Substitutions in a nanobody against a Lentzea NO VEIN C-terminal domain-containing protein

Target sequence: MRGDEAIVVRMFVTWLKSEGWTIDALRDHWDVIASKNGETLYCEAKGETSEPGLDIHTAYGQIICRQGEVDEQTARYCLVIRDEPRSLRAALRAPARVRTLLRTSIYAVAHDGAVRIV

Starting nanobody (VHH): QVQLQESGGGLVQAGGSLRLSCAASGSISSFMFTGWYRQAPGKQRELLASIFINGITLYADSVKDRFTISRDNAKNTVYLQINSLKPEDTAVYYCNSAKLIGKKSVQHYWGQGTQVTVSS

A model of the two together, with the target as the first chain:
Amino acid sequence: MRGDEAIVVRMFVTWLKSEGWTIDALRDHWDVIASKNGETLYCEAKGETSEPGLDIHTAYGQIICRQGEVDEQTARYCLVIRDEPRSLRAALRAPARVRTLLRTSIYAVAHDGAVRIV
Amino acid sequence: QVQLQESGGGLVQAGGSLRLSCAASGSISSFMFTGWYRQAPGKQRELLASIFINGITLYADSVKDRFTISRDNAKNTVYLQINSLKPEDTAVYYCNSAKLIGKKSVQHYWGQGTQVTVSS
């Protein structure tokens, strides 16, 4: 988990910079914090795992708990996962309406580092 | 440490219902979430439903219109109502809870499981 998660974080940060985001100093145990155009993204990342269902639901729990410490009305949240079918299925168990309520977007990172919003 | 105990399983005819209980030895109000899983022989463990600390519930597509998760904080118990049961729902059902420990650590707790058997 830590090894692949670190790779996913590195690839996602590289992609964020290429998209014009500034990478902010970490606070409150988020994996990535980035800002652009007055918005701040607070991101939780998960690497490839043998149990994506458990790990991705754990990531949602971490996001929910940590949102309570964020004061910014412009804050947005990210769940960052590997671009692979089991992780995508697990992340999408939160339907769009729920993801909107949580102000949380899903980003998928391929093994070659390509990033897409889900 | 937190101990979880499932109950409410048993033998039921297809189309029937059961209410599963997951009783915790400590307060459930501090759990990030409680989830229900099942595992049939020869199959991988499958997440069915979760209830998060903020009250949001999530369901696997396979069960979202038949199963309902709920909790009673006063009784430190999470329930799974399982309706319209089919033979393919036969499995051991487990509850799992998670607490955030320190800065990033997550501690998971698992119950021993309760058998649900659905006859045709």

The site is mostly helical. Target residues L54, H57, T58, Y60, G61, Q62, I64, C65 and R66 form its central stretch, with H29 and a patch around A94, V98 and L102 nearby. All structures and outcomes here come from computation, and none has been measured at the bench. Numbering is sequential along each chain, without an antibody numbering scheme. Substitutions are always in the nanobody, and "the reference" is the best design so far.

Design 1. In the L100M variant, the predicted bond with the target is about as strong as in the reference. In CDR3, L100 only grazes target C65 and R66, while methionine settles against Q62 and C65. The closer contact brings no clear benefit, so the starting nanobody remains the reference.

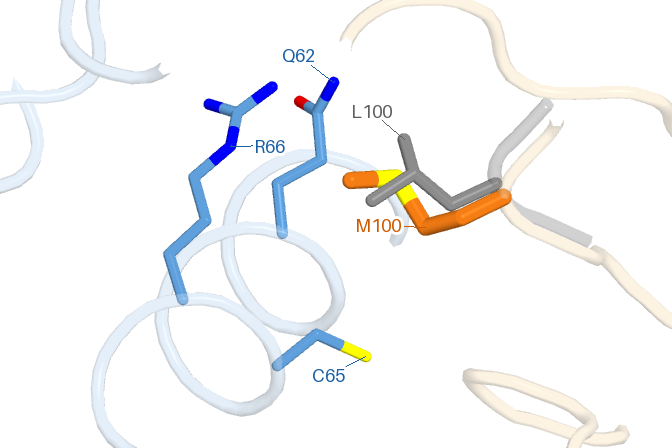
L100M near target Q62, C65 and R66, with the old side chain gray, the new one orange and target residues blue. These views use one predicted model apiece and draw its polar contacts as dashes; the text goes by what most predictions agree on, which may be fewer bonds.

Design 2. Under V106R, modelled binding is worse. This CDR3 valine rests against target T58 and Q62. Arginine keeps T58, loses Q62 and brings its positive charge close to target K46. Repulsion between like charges is a plausible cause, and the substitution is dropped.

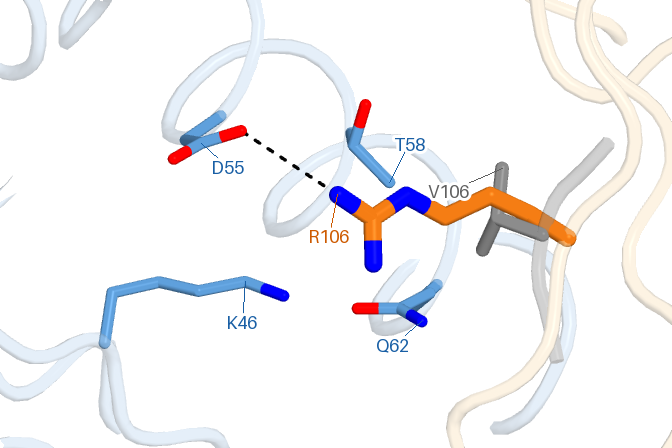
V106R with target K46, D55, T58 and Q62.

Design 3. In terms of predicted binding, L58N with Y59W and N96D is a step backward. In CDR2, L58 lies against target H57 and A94, which the polar asparagine only skims. The neighbouring tryptophan reaches target R97, position 96 in CDR3 stays marginal to target L54, and binder K103 gains a salt bridge to target D28. Losing the leucine's hydrophobic contact may outweigh those gains, but the three effects cannot be separated. None is kept.

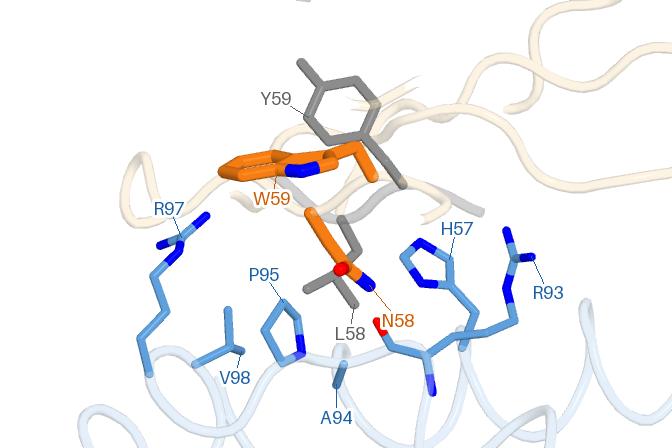
L58N and Y59W with target H57, R93, A94, P95, R97 and V98.

Design 4. Y59D is expected to leave the nanobody about equally potent at binding the target. Tyrosine and aspartate both just brush target R93, and no salt bridge appears. Tolerance of such different side chains suggests that position 59 contributes little. The reference stands.

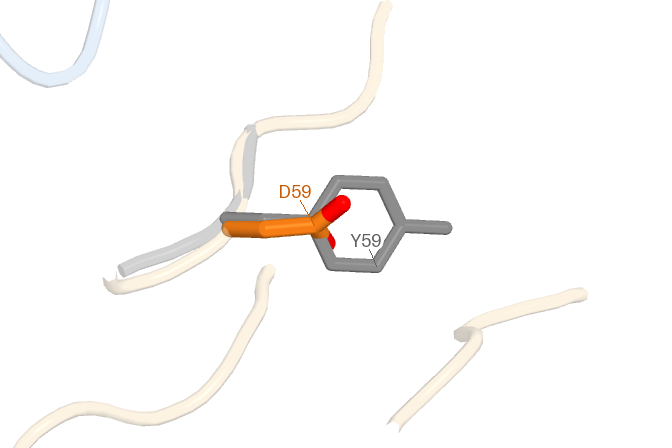
Y59D, with no target residue close enough to be drawn.

Design 5. In the variant combining I53T, N54H and I56F, all in CDR2, computed recognition of the target is far poorer than in the reference. Threonine loses the isoleucine's light touch on target I64 and C65, while histidine preserves the contact of position 54 with I64. At 56, phenylalanine meets target L101 and L102 in place of V98 and L102. The ring may fit this hydrophobic patch badly, although any of the three could be responsible. The set is discarded.

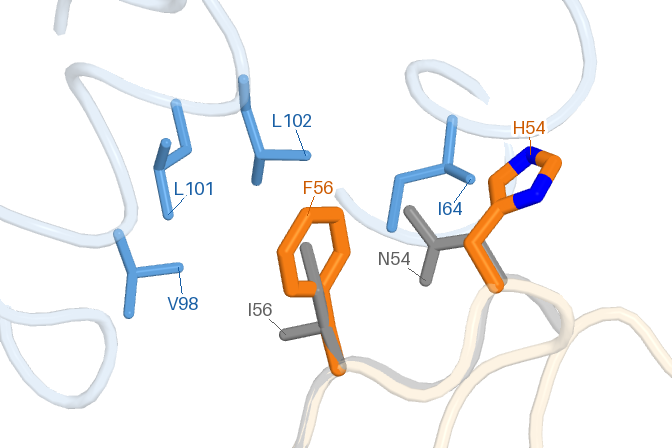
I56F and N54H with target I64, V98, L101 and L102.

Design 6. In the V106P variant, the bond with the target is predicted to be stronger than in the reference. Proline keeps the contact with target T58 and gives up Q62, while nearby binder K104 gains a backbone hydrogen bond to target R66. Proline restricts the backbone, so it may hold CDR3 in a useful shape, and it avoids the charge that arginine brought here. This becomes the reference.

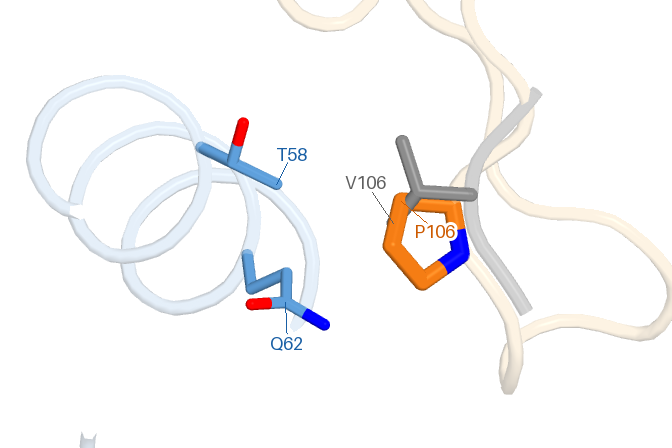
V106P with target T58 and Q62.

Design 7. Under L58A, predicted binding is much worse. The reference leucine sits against target A94, whereas alanine's methyl group hardly reaches A94 or R93. This single change shows that the leucine matters, probably by filling a hydrophobic space, and it supports the suspicion raised in design 3. L58 stays.

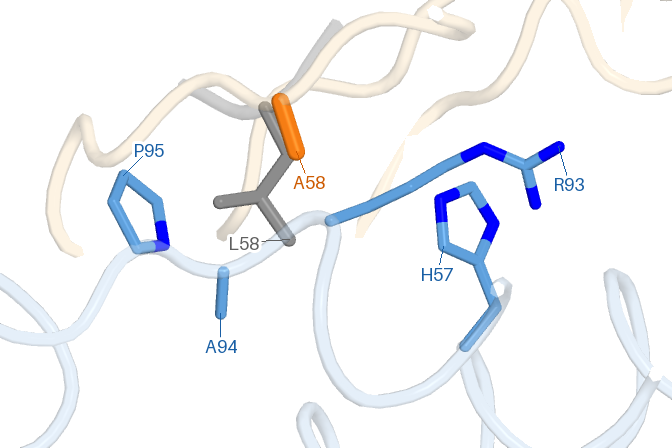
L58A with target H57, R93, A94 and P95.

Design 8. In terms of modelled binding, F33M is neither a clear gain nor a loss. Methionine covers target H57 and T58 as the CDR1 phenylalanine does, so an aromatic ring seems unnecessary. Elsewhere, binder M32 picks up target T58 and binder P106 picks up Q62, while binder K104 loses its contact with H29. The reference is unchanged.

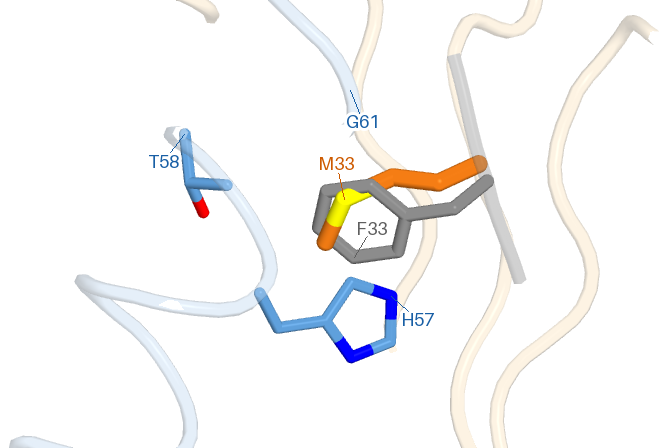
F33M with target H57, T58 and G61.

Design 9. F52L with N96D and G102D is predicted to make the nanobody far less potent at binding. In CDR2, F52 spans target H57, Y60, G61 and I64, and leucine retains only I64. In CDR3, position 96 remains peripheral and D102 forms a backbone hydrogen bond to target H29. Binder I53 also moves against target C65. The lost ring is the likeliest culprit, though it is not isolated here, and all three substitutions are left behind.

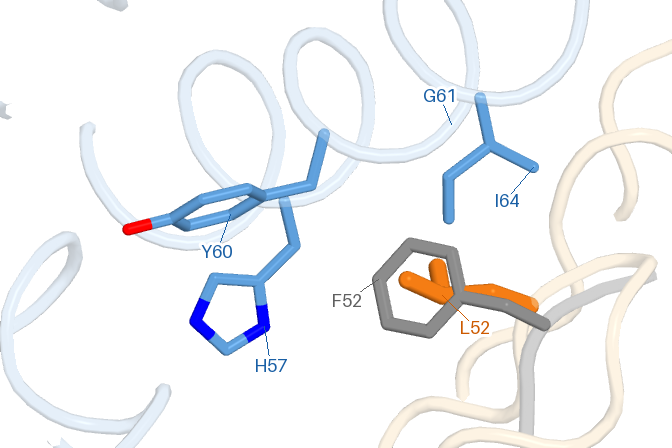
F52L with target H57, Y60, G61 and I64.

Design 10. In the S50H variant, modelled recognition of the target is improved over the reference. This CDR2 serine already hydrogen-bonds to target H57. Histidine keeps that bond and also lays its ring against H57, which plausibly fills space the serine leaves open. Contact with target L54 is gained by binder F33 and lost by framework W110. S50H joins V106P in the new reference.

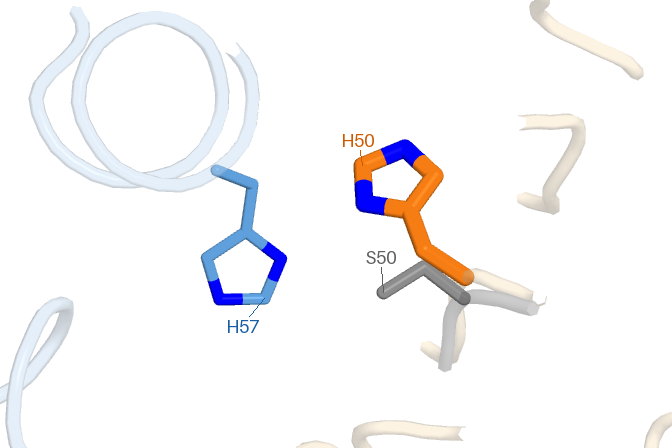
S50H beside target H57.

Design 11. In the F52I variant, the computed bond with the target is much weaker than in the reference. Like leucine, isoleucine holds target I64 but loses H57, Y60 and G61. Binder I53 gains target C65, and framework L47 loses target R93. This time the loss traces to position 52 alone. Glycine has no side chain, so the helix at G61 offers a shallow surface that a flat ring probably covers better than a branched chain can. F52 is retained.

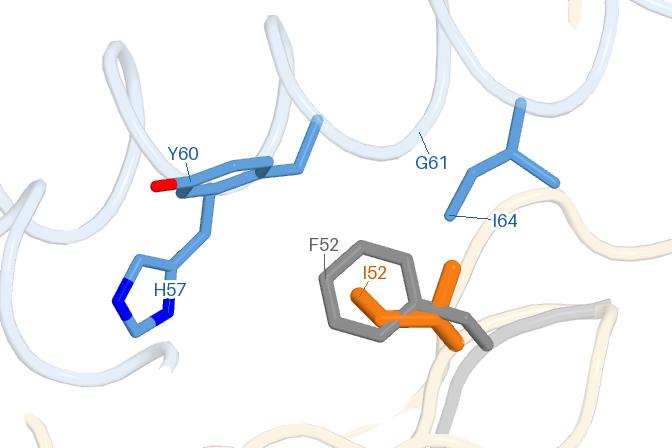
F52I with target H57, Y60, G61 and I64.

Design 12. Under N54M, L58Y and K104L together, binding is expected to be much worse. In the reference, N54 touches target I64, L58 meets target H57, R93 and A94, and K104 lies against target H29 while its backbone hydrogen-bonds to R66. The variant cannot be placed reliably on the target, so its contacts cannot explain the result. Tyrosine may be too bulky at 58, but that is a guess. Nothing is carried forward.

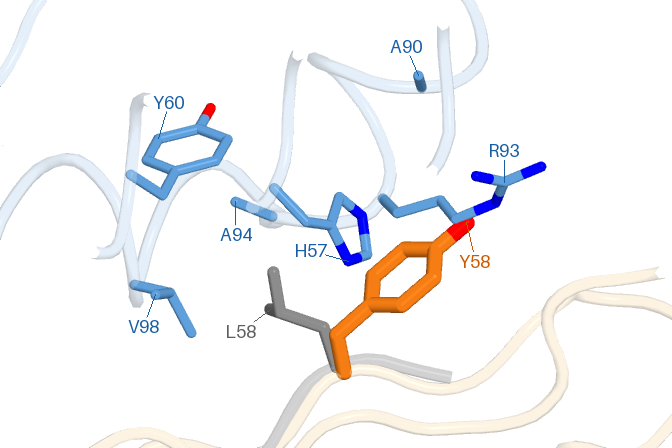
L58Y, with the variant laid onto the earlier design's pose, near target H57, Y60, A90, R93, A94 and V98.

Design 13. In terms of predicted binding, F33M with I101E and H108Y is an improvement over the reference. M33 keeps target H57 and T58 but releases L54. In CDR3, position 101 has no lasting target contact as either residue, and Y108 reproduces the histidine's contacts with target L54 and T58, including the hydrogen bond to T58.

The gains appear elsewhere: binder M32 reaches target T58, binder L100 reaches Q62, and binder G102 makes a backbone hydrogen bond to H29. Binder L47 loses target R93, and binder K103 loses a salt bridge to target E69. The loops may be settling into a better fit, but no single substitution can take the credit, and F33M alone was neutral in an earlier background. All three enter the reference.

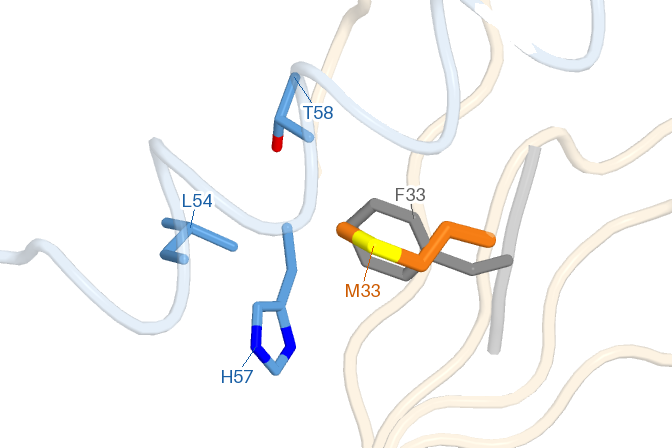
F33M with target L54, H57 and T58.

Design 14. N54L with L58G and G102S is expected to leave the nanobody far less potent at binding. The original residues contact target I64 (from N54), H57 and A94 (from L58), and H29 (from the G102 backbone). The variant has no trustworthy modelled placement, so new contacts cannot be read. Removing the side chain at 58 could be enough, judging by L58A, but the other changes may contribute. The reference stands.

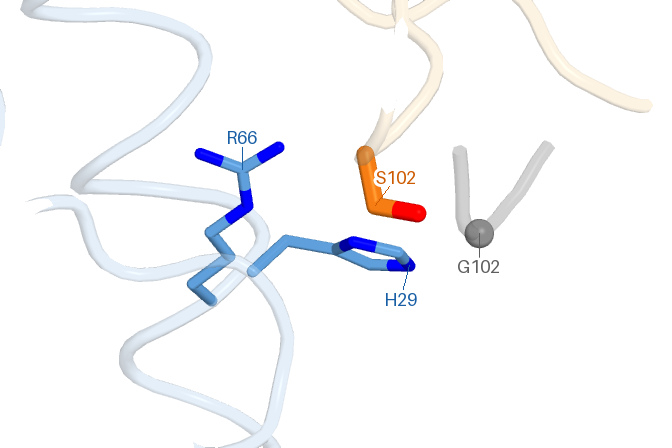
G102S, with the variant laid onto the earlier design's pose, near target H29 and R66.

Design 15. In the L58T variant, predicted recognition of the target is poorer than in the reference. Threonine keeps target H57 and A94, adds R93 and even hydrogen-bonds to H57, so the contacts alone do not explain the decline. A smaller, more polar side chain may simply fill this space less well. Leucine stays.

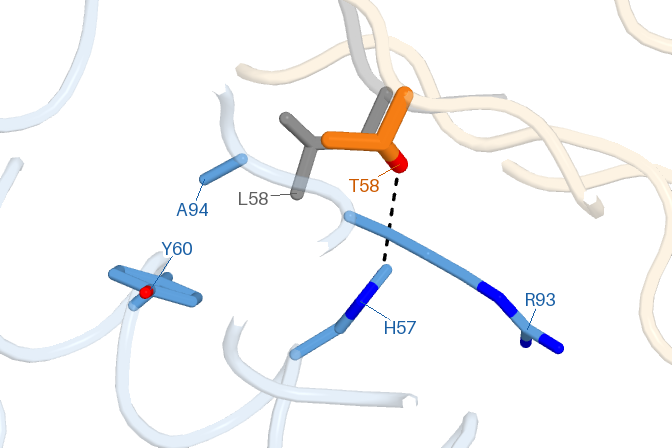
L58T with target H57, Y60, R93 and A94.

Design 16. In the K103H variant, the modelled bond with the target is about as strong as in the reference. Both residues hydrogen-bond to target R66 through their backbone, which probably explains why the side chain can change. The reference keeps its lysine.

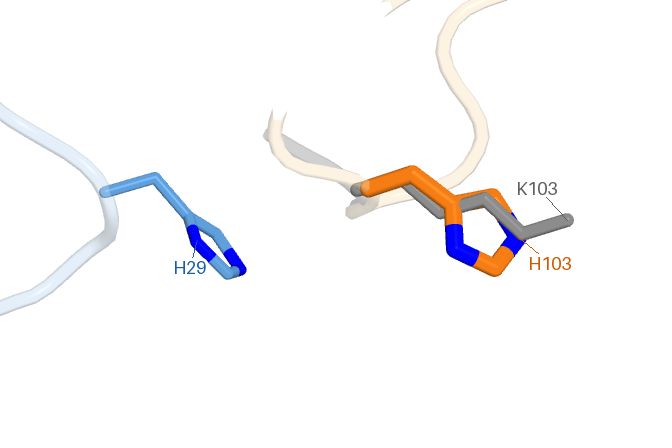
K103H near target H29.

Design 17. Under F52I, Y59F and K104G together, computed binding is much worse. I52 retains only target H57, and position 59 still just skims target R93. K104 in the reference touches target H29, hydrogen-bonds to its backbone, forms a salt bridge with D31, and uses its own backbone to bond to Q62 and R66. Glycine keeps none of this, and contacts also shift around binder M33, L47, I53 and L100. F52I is very damaging by itself, so the added cost of K104G is unknown. The set is not kept.

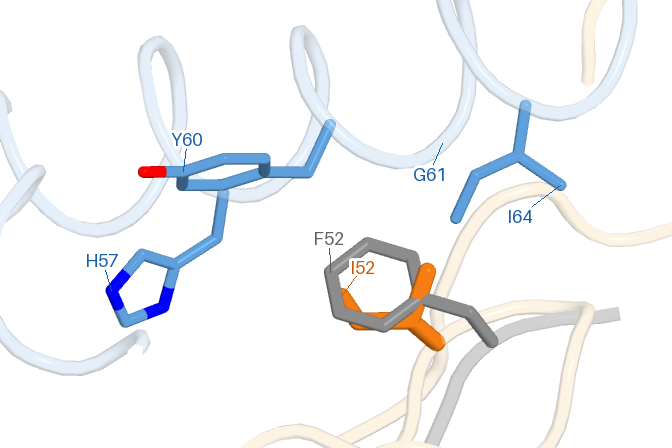
F52I with target H57, Y60, G61 and I64.

The best design overall is design 13, carrying F33M, S50H, I101E, V106P and H108Y. It is predicted to bind far better than the starting nanobody, and its interface is modelled with confidence.

Final sequence: QVQLQESGGGLVQAGGSLRLSCAASGSISSFMMTGWYRQAPGKQRELLAHIFINGITLYADSVKDRFTISRDNAKNTVYLQINSLKPEDTAVYYCNSAKLEGKKSPQYYWGQGTQVTVSS

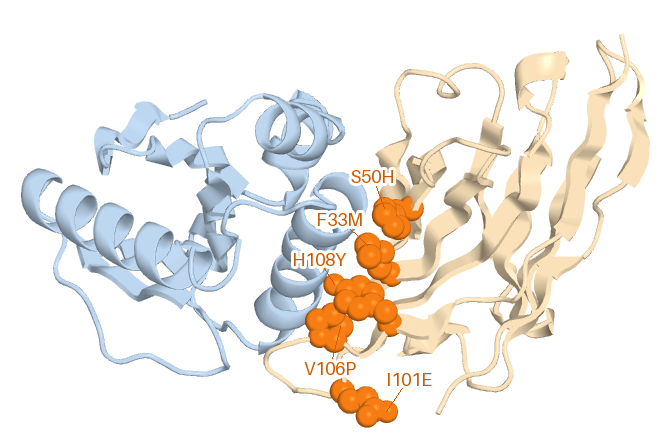
The final complex, with the target pale blue, the binder pale orange and side chains that differ from the start as orange spheres.

Against this target, the predictions favor an aromatic ring at binder position 52, covering target H57, Y60, G61 and I64, and a leucine at 58 beside target H57 and A94. They also favor histidine at 50, which both touches and hydrogen-bonds to target H57, and proline at 106, next to target T58.

Around that core, binder M32, position 33 (phenylalanine or methionine) and Y108 cover the central helix, while I56 meets target V98 and L102. CDR3 positions 102 to 104 supply hydrogen bonds to target H29, Q62 and R66, and the positive charge of K104 pairs with target D31. I56 and K104 look worth preserving, although neither is changed alone. Positions 59, 100 and 103 tolerate the single substitutions tried.

The predictions argue against branched aliphatic residues at 52, small or polar replacements at 58, and a positive charge at 106 near target K46.